The starting design is a 63-residue minibinder that lays two helices across the bacterial flagellar assembly factor FliW and pairs its first strand with a strand of the target. All structures and binding outcomes described here are computed, and none has been measured.

Target sequence: MKLTTVRFGEIDIDESRIFDFVLPLIGFDMLKKFVILEPNKETLFKWLQSVEDPGLAFPIISVSNLNFDYTIDLPDNVVEALKITNVESLLVMNITSIPQDDPKGTTINLLAPLVFNIDTQTAGQVVLSGSGYDISYPMFKNN

Starting design: MKIKPKRADNEYTKMPAEEREKVLFKVIELVFKIQNTDDPEELRRLFKELGKFPKSGNRYELV

The two are predicted to dock like this:
């Protein structure tokens, strides 16, 4: 299908790549369909692009490329909602926030990761209540 | 269900910590520019530059 985007232009995507956010993206409950865009394959950053809003995309990164401990305890309701049967079908990404005036102030939302099940093409934003993880964890310290 | 990142084994993750931080900052500067420009020619140039950086992993594993 043809997808119009503000930042990536008009792109041709396979409809099988669209994720249904059965657990909503917080603050965007009305937007249910997203695609992960990788303008260059396997780059450190990817973009979570709304299929429904051409102007809405979030820069996302996997903690697997970062050098710190990050254990996620997925609640049973999340496992059930996403129909998770094995870890190898999971993709976990975290939204980053890059300040307008200072890229060194970039933060990563460790409290509420995005969890994708590629076997079912479903996803959700999961709040890790009680974990102590920071919603605005600085990516660069001692700036 | 407890999961944790499977540390990626690639050119980027094998760098010394100081070098990795410099690479990450350059990548973030490019992402910043991409988010703040509307020019299609500049966006194509910035995405091409972004593609020159080391490839990443994204795997998680059961704890």
């Amino acid at each position: 299908m043809k997808l119009t985007t503000v930042r990536f232009g008009e792109i041709d995507i396979d409809e099988s790549r669209i994720f249904d956010f059965v657990l909503p993206l917080i603050g965007f409950d009305m937007l249910k369909k997203f695609v992960i865009l990788e303008p260059n394959k396997e780059t450190l950053f990817k973009w979570l692009q709304s299929v429904e809003d051409p102007g809405l995309a979030f820069p996302i990164i996997s903690v697997s490329n970062l050098n710190f401990d990050y254990t996620i305890d997925l609640p049973d309701n999340v496992v059930e909602a996403l129909k998770i049967t094995n870890v190898e079908s999971l993709l976990v990404m975290n939204i980053t926030s890059i300040p307008q005036d200072d890229p060194k102030g970039t933060t990563i939302n460790l409290l509420a990761p995005l969890v994708f099940n590629i076997d079912t093409q479903t996803a959700g934003q999961v709040v890790l209540s009680g974990s102590g993880y920071d919603i605005s964890y600085p990516m660069f310290k001692n700036n | 269900m407890k999961i944790k990142p499977k540390r990626a084994d690639n050119e980027y993750t094998k760098m010394p910590a100081e070098e990795r931080e410099k690479v990450l900052f350059k990548v973030i500067e490019l992402v910043f520019k991409i988010q703040n420009t509307d020019d299609p020619e500049e966006l194509r140039r910035l995405f091409k530059e972004l593609g020159k950086f080391p490839k990443s992993g994204n795997r998680y594993e059961l704890v």

Binder M1 and I3 make backbone hydrogen bonds with target L74 and I72. The first helix covers a largely nonpolar surface formed by target F45, W47, I98, P103 and F140, while the second lies against target R7, F8 and W47. Two binder loops run beside target E42 to L44, S64 and N65. Each mutant is built on and compared with the reference, the best design up to that point.

## Mutant 1: Y12E and N36R

Binder Y12, in the loop before the first helix, rests on target L44, and N36, at the end of that helix, grazes target Q100. The variant with Y12E and N36R shows a large loss in predicted affinity. R36 hydrogen-bonds to the backbone of target Q100, but E12 finds no steady partner. Losing aromatic packing on the leucine is a plausible cause, although the pair does not isolate it.

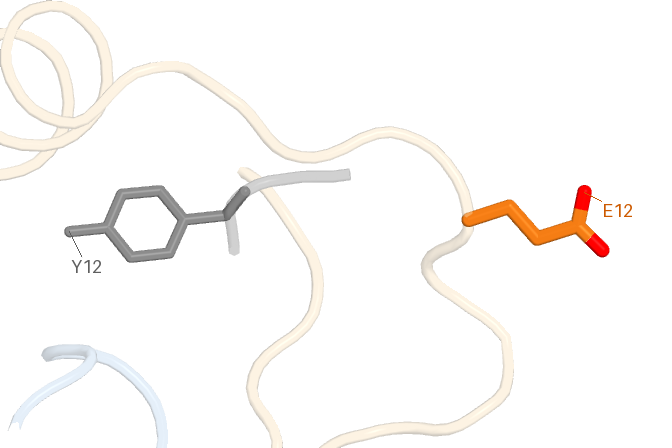
Y12E, with the old binder overlaid on the new pose, the old side chain gray and the new one orange; target residues, otherwise blue, are too distant to be drawn. Throughout, dashed lines are the polar contacts of just the one model drawn; the description keeps to bonds found in a majority of the models.

## Mutant 2: K2R and F25Y

K2, on the binder's first strand, touches target D73, and F25, on its first helix, meets target P103, K104 and F140. Carrying K2R and F25Y, the design is predicted to bind much like the reference. Y25 keeps the same partners, suggesting room for a hydroxyl. R2 reaches target T71 and forms a salt bridge with D73, without net benefit to the pair.

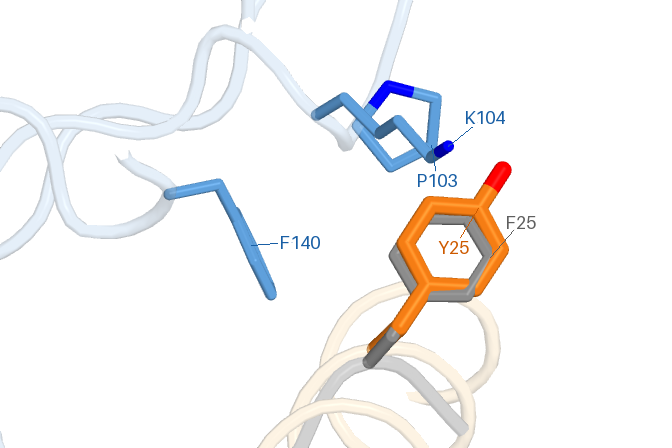
F25Y beside target P103, K104 and F140.

## Mutant 3: Y12A

Y12A removes the binder ring that lies on target L44. Taken on its own, it appears to disfavor binding in the model. A12 makes no lasting contact, and the backbone hydrogen bond from binder A8 to target S64 disappears, as in mutant 1. The tyrosine probably both covers the leucine and steadies its own loop.

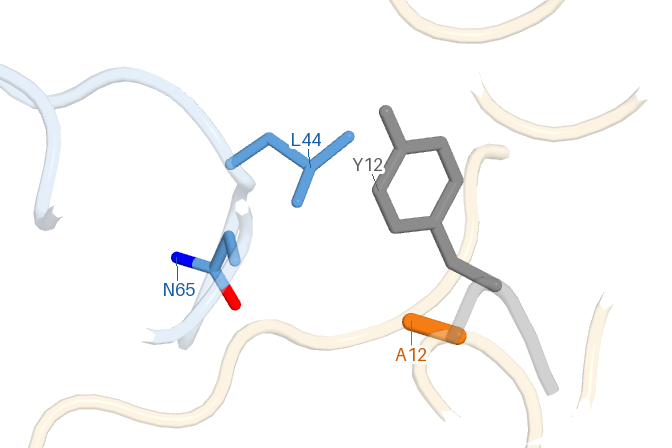
Y12A with target L44 and N65.

## Mutant 4: L50E and S56E

Binder L50, on the second helix, contacts target W47. S56, in the following loop, hydrogen-bonds to the backbone of target E42 and T43 and touches L44. After L50E and S56E, the binder is expected to hold the target more loosely than the reference does. E50 lies against target N40 instead, and E56 has no stable contact. Either lost packing or lost hydrogen bonds could be responsible.

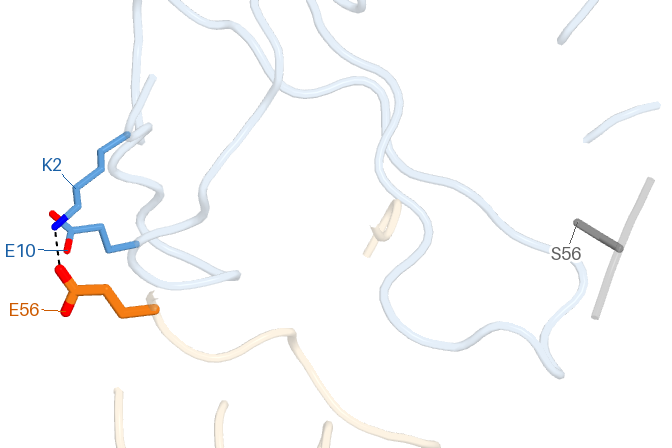
S56E, with the old binder overlaid on the new pose and target K2 and E10 drawn.

## Mutant 5: I34Y and E61Y

I34, on the binder's first helix, sits against target W47, whereas E61, on its second strand, only brushes target V87. Together, I34Y and E61Y are a large predicted loss for binding. The complex cannot be modelled with confidence, so there are no new contacts to interpret. Crowding of the tryptophan by the larger Y34 is only a possibility.

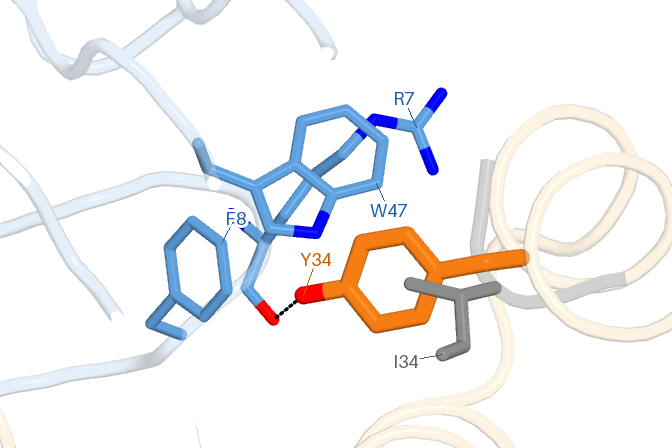
I34Y with target R7, F8 and W47.

## Mutant 6: P5F and I34L

Binder P5 ends the first strand against target V63, S64 and Y70, and binder I34 adjoins target W47. Combining P5F with I34L gives a loss in computed affinity. F5 reaches target I72 and V92 and forms a backbone hydrogen bond with Y70, while L34 stays on the tryptophan. These contacts do not explain the loss, though a few others vanish, including the bond from binder G57 to target S64.

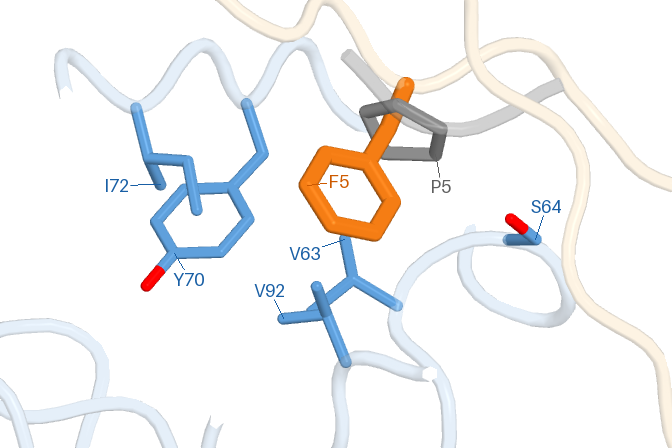
P5F among target V63, S64, Y70, I72 and V92.

## Mutant 7: I28Y

From the middle of the first helix, binder I28 contacts target F45, I98, P103, T106, M139 and F140. With I28Y, the design is predicted to bind about as well as the reference. Y28 retains most of these partners, giving up target P103 and adding a hydrogen bond to T96. The site seems to accommodate a larger side chain without rewarding it.

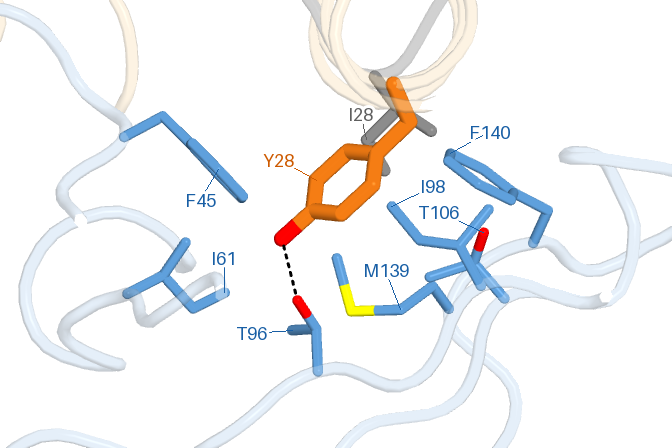
I28Y amid target F45, T96, I98, T106, M139 and F140.

## Mutant 8: F32M

One helical turn further on, binder F32 lies against target I98, Q100 and P103. By itself, F32M is predicted to favor binding, and this mutant becomes the reference. M32 keeps those contacts and adds target D101. Nearby, binder E29 meets target P103, and binder N36 bonds to the backbone of target Q100. Flexible methionine may follow this loop more closely than a rigid ring can.

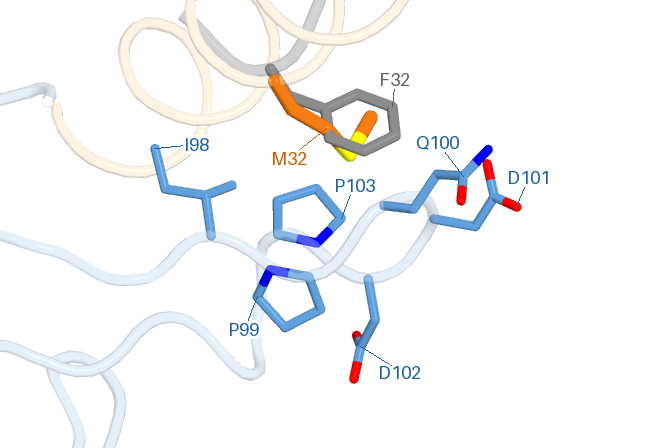
F32M along the target loop from I98 to P103.

## Mutant 9: K6L and I28T

Binder K6, just past the first strand, skims target S64, while binder I28 engages target F45, I98, P103, T106 and F140. After K6L and I28T, the modelled binder holds on more tightly than the reference, so both are carried forward. L6 remains peripheral, T28 keeps most of the isoleucine's partners, and binder L24 gains target L44 and L66. The smaller threonine may let the helix settle differently, but neither mutation can be credited alone.

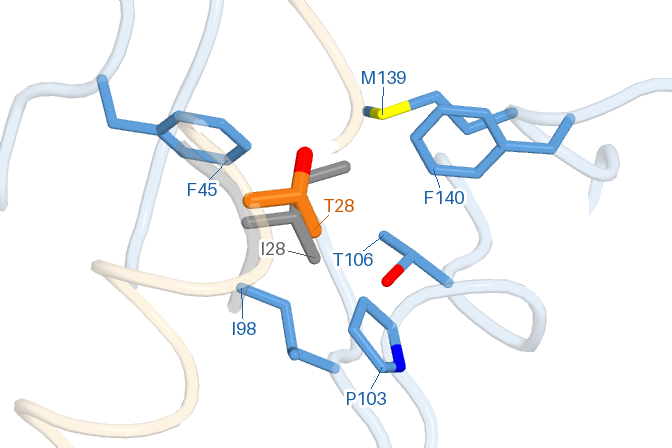
I28T with target F45, I98, P103, T106, M139 and F140.

## Mutant 10: K2Y and F25W

Binder K2 lies beside target D73, and binder F25 against target P103, K104 and F140. The pairing of K2Y with F25W is a large computed loss for binding. Both new rings keep the old partners, so their contacts offer little explanation. Removing a positive charge beside the aspartate may matter, as may the lost hydrogen bonds from binder G51 and G57 to target N40 and S64.

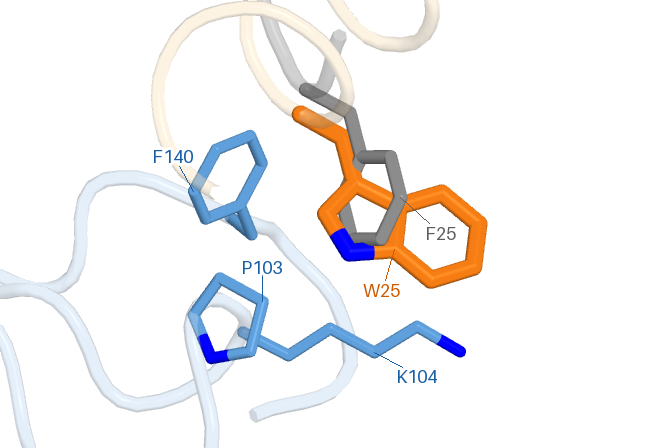
F25W next to target P103, K104 and F140.

## Mutant 11: P5A and R7P

Binder P5 touches target V63, S64 and Y70, and the binder's R7, in the adjoining loop, hydrogen-bonds to target N67. The variant with P5A and R7P gains predicted affinity and becomes the reference. A5 trades packing for a backbone hydrogen bond with target Y70, and P7 makes only glancing contact. Binder L6 and A8 gain backbone bonds to target S64. Moving the proline may suit this stretch of main chain, although the two effects are not separated.

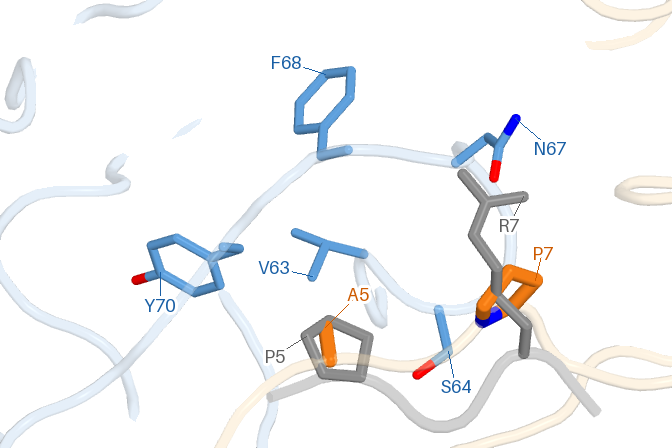
P5A and R7P with target V63, S64, N67, F68 and Y70.

## Mutant 12: L43W

On the second helix, binder L43 leans on the target's R7. Carrying L43W, the design is predicted to be a weaker binder than the reference. W43 additionally reaches target F8, but the salt bridge between binder D38 and target R7 is lost. The bulky indole probably disturbs a charge pair worth more than the added packing.

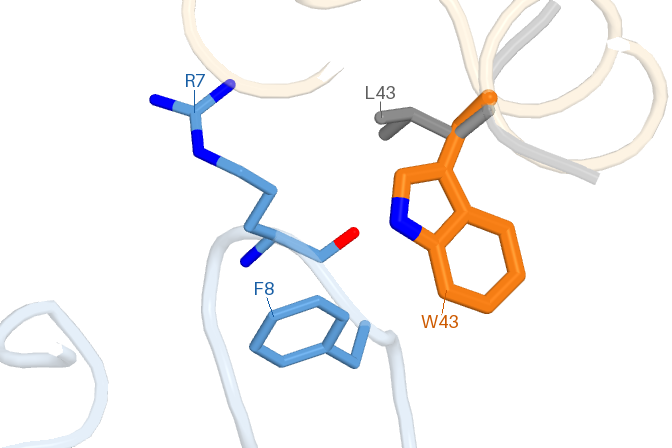
L43W beside target R7 and F8.

## Mutant 13: L6M and L50M

Binder L6 bonds through its backbone to target S64, and binder L50 contacts target T43 and W47. Taken together, L6M and L50M appear to disfavor modelled binding strongly. M6 loses the hydrogen bond, and M50 keeps only target T43. The separation from the tryptophan recalls mutant 4 and suggests that leucine fits better here, though each case involves a second mutation.

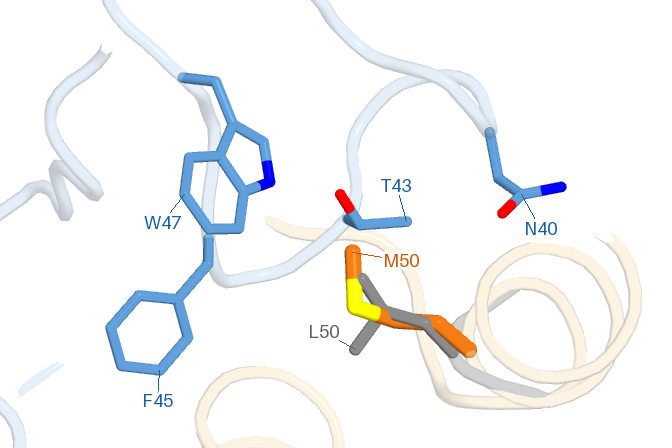
L50M with target N40, T43, F45 and W47.

## Mutant 14: L24I

Binder L24, on the first helix, touches target L66 and F140. After L24I, the binder is expected to hold on about as tightly as the reference, which keeps its leucine. I24 retains target F140 and exchanges L66 for L44, apparently an even trade of nonpolar contacts.

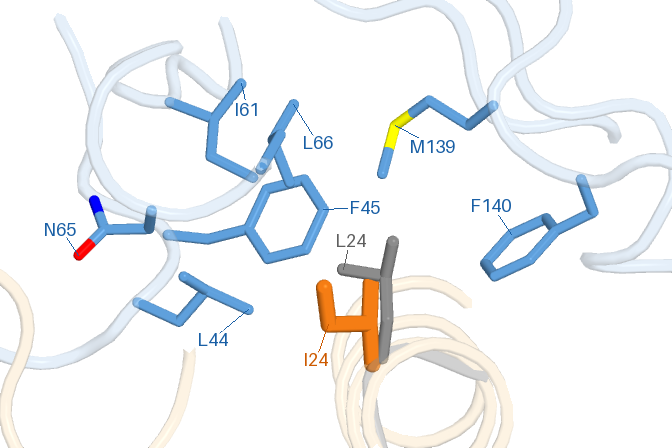
L24I among target L44, F45, L66, M139 and F140.

## Mutant 15: K55L

Binder K55, in the loop after the second helix, lies against target E42. K55L is a large predicted loss for binding. L55 makes backbone hydrogen bonds with target E42 and L44, but binder S56 loses bonds to target K46 and the E42 backbone. The cost may come from rearranging the loop, from removing a positive charge near the glutamate, or from both.

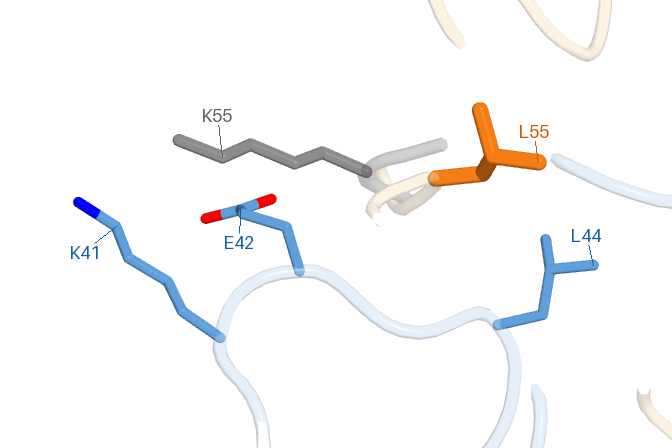
K55L with target K41, E42 and L44.

## Mutant 16: K4Y and I34L

K4, on the binder's first strand, has only marginal contact with target D69, Y70 and T71, while binder I34 meets target W47. The variant with K4Y and I34L shows lower computed affinity. Y4 rests on target T71 and L34 still touches W47, but binder F47 and L50 both lose that tryptophan. As mutant 6 also contains I34L, altered branching at position 34 is a reasonable suspect, though untested alone.

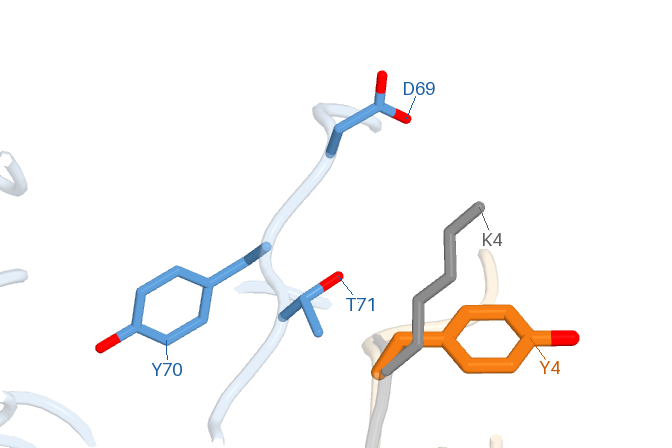
K4Y alongside target D69, Y70 and T71.

## Mutant 17: K55H and N58W

Binder K55 touches target E42, and N58, in the same binder loop, contacts target L91 and hydrogen-bonds to S62 and the V92 backbone. With K55H and N58W, the design is predicted to bind far more weakly than the reference. H55 stays by the glutamate, but W58 keeps only target L91, and binder S56 loses the same bonds as in mutant 15. Both mutations could be eroding the loop's polar network.

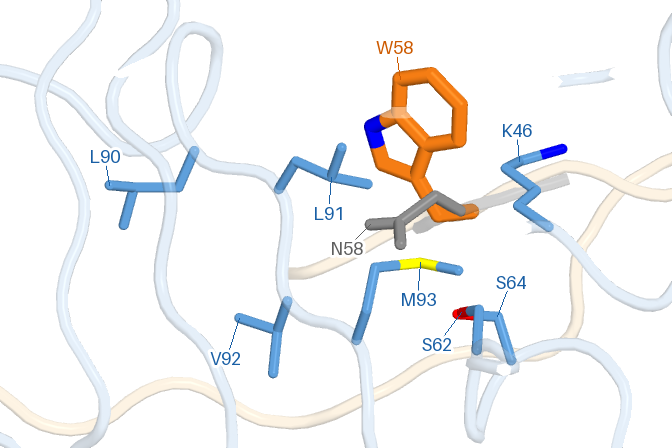
N58W with target K46, S62, S64 and L90 to M93.

## Mutant 18: F25W and K55R

Binder F25 faces target P103, K104 and F140, and binder K55 adjoins target E42. Taken together, F25W and K55R appear binding-neutral in the model, leaving the reference unchanged. W25 keeps the same partners, and R55 stays on target E42 while approaching the like-charged K41. Unless opposing effects cancel, this supports a role for positive charge at position 55 and points to K2Y as the likelier liability in mutant 10.

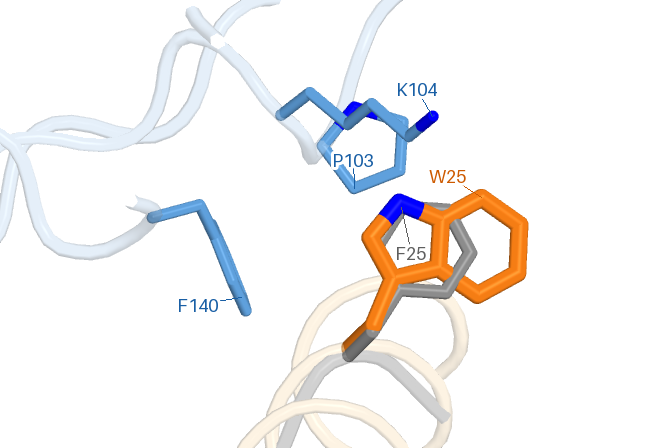
F25W with target P103, K104 and F140.

## The resulting design

The best design is mutant 11, which carries P5A, K6L, R7P, I28T and F32M. Its interface is modelled confidently, and it is predicted to bind far better than the starting design.

Final sequence: MKIKALPADNEYTKMPAEEREKVLFKVTELVMKIQNTDDPEELRRLFKELGKFPKSGNRYELV

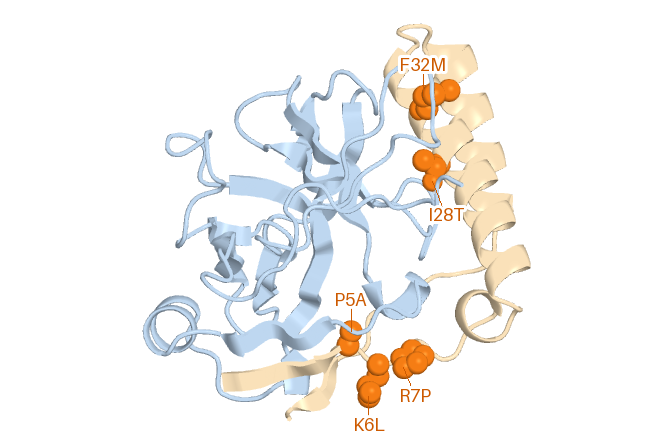
The whole final complex, with the target pale blue, the binder pale orange and the side chains that differ from the start as orange spheres.

Against FliW, the predictions favor a binder whose main chain, from position 1 to 8, hydrogen-bonds to target L74, I72, Y70 and S64. Alanine at 5 with proline at 7 suits this arrangement. Along the first helix they favor an aliphatic residue at 24 and flexible methionine at 32, and accept several aromatic rings at 25. Position 28 tolerates a range of sizes, with threonine favored in company with leucine at 6. Binder I34, F47 and L50 are best retained around target W47, though the evidence for 34 and 50 comes from paired mutations and 47 is never varied.

In the binder's loops, the predictions favor tyrosine at 12 over target L44, a positive side chain at 55 beside target E42, and compact hydrogen-bonding residues at 56 and 58. They argue against removing the ring at 12, putting leucine at 55 or putting tryptophan at 43, near the salt bridge to target R7. Less certainly, they disfavor aromatic residues at 2, 34 and 58 and acidic ones at 50 and 56. Added bulk brings no predicted gain in this series, even where it reaches more of the target.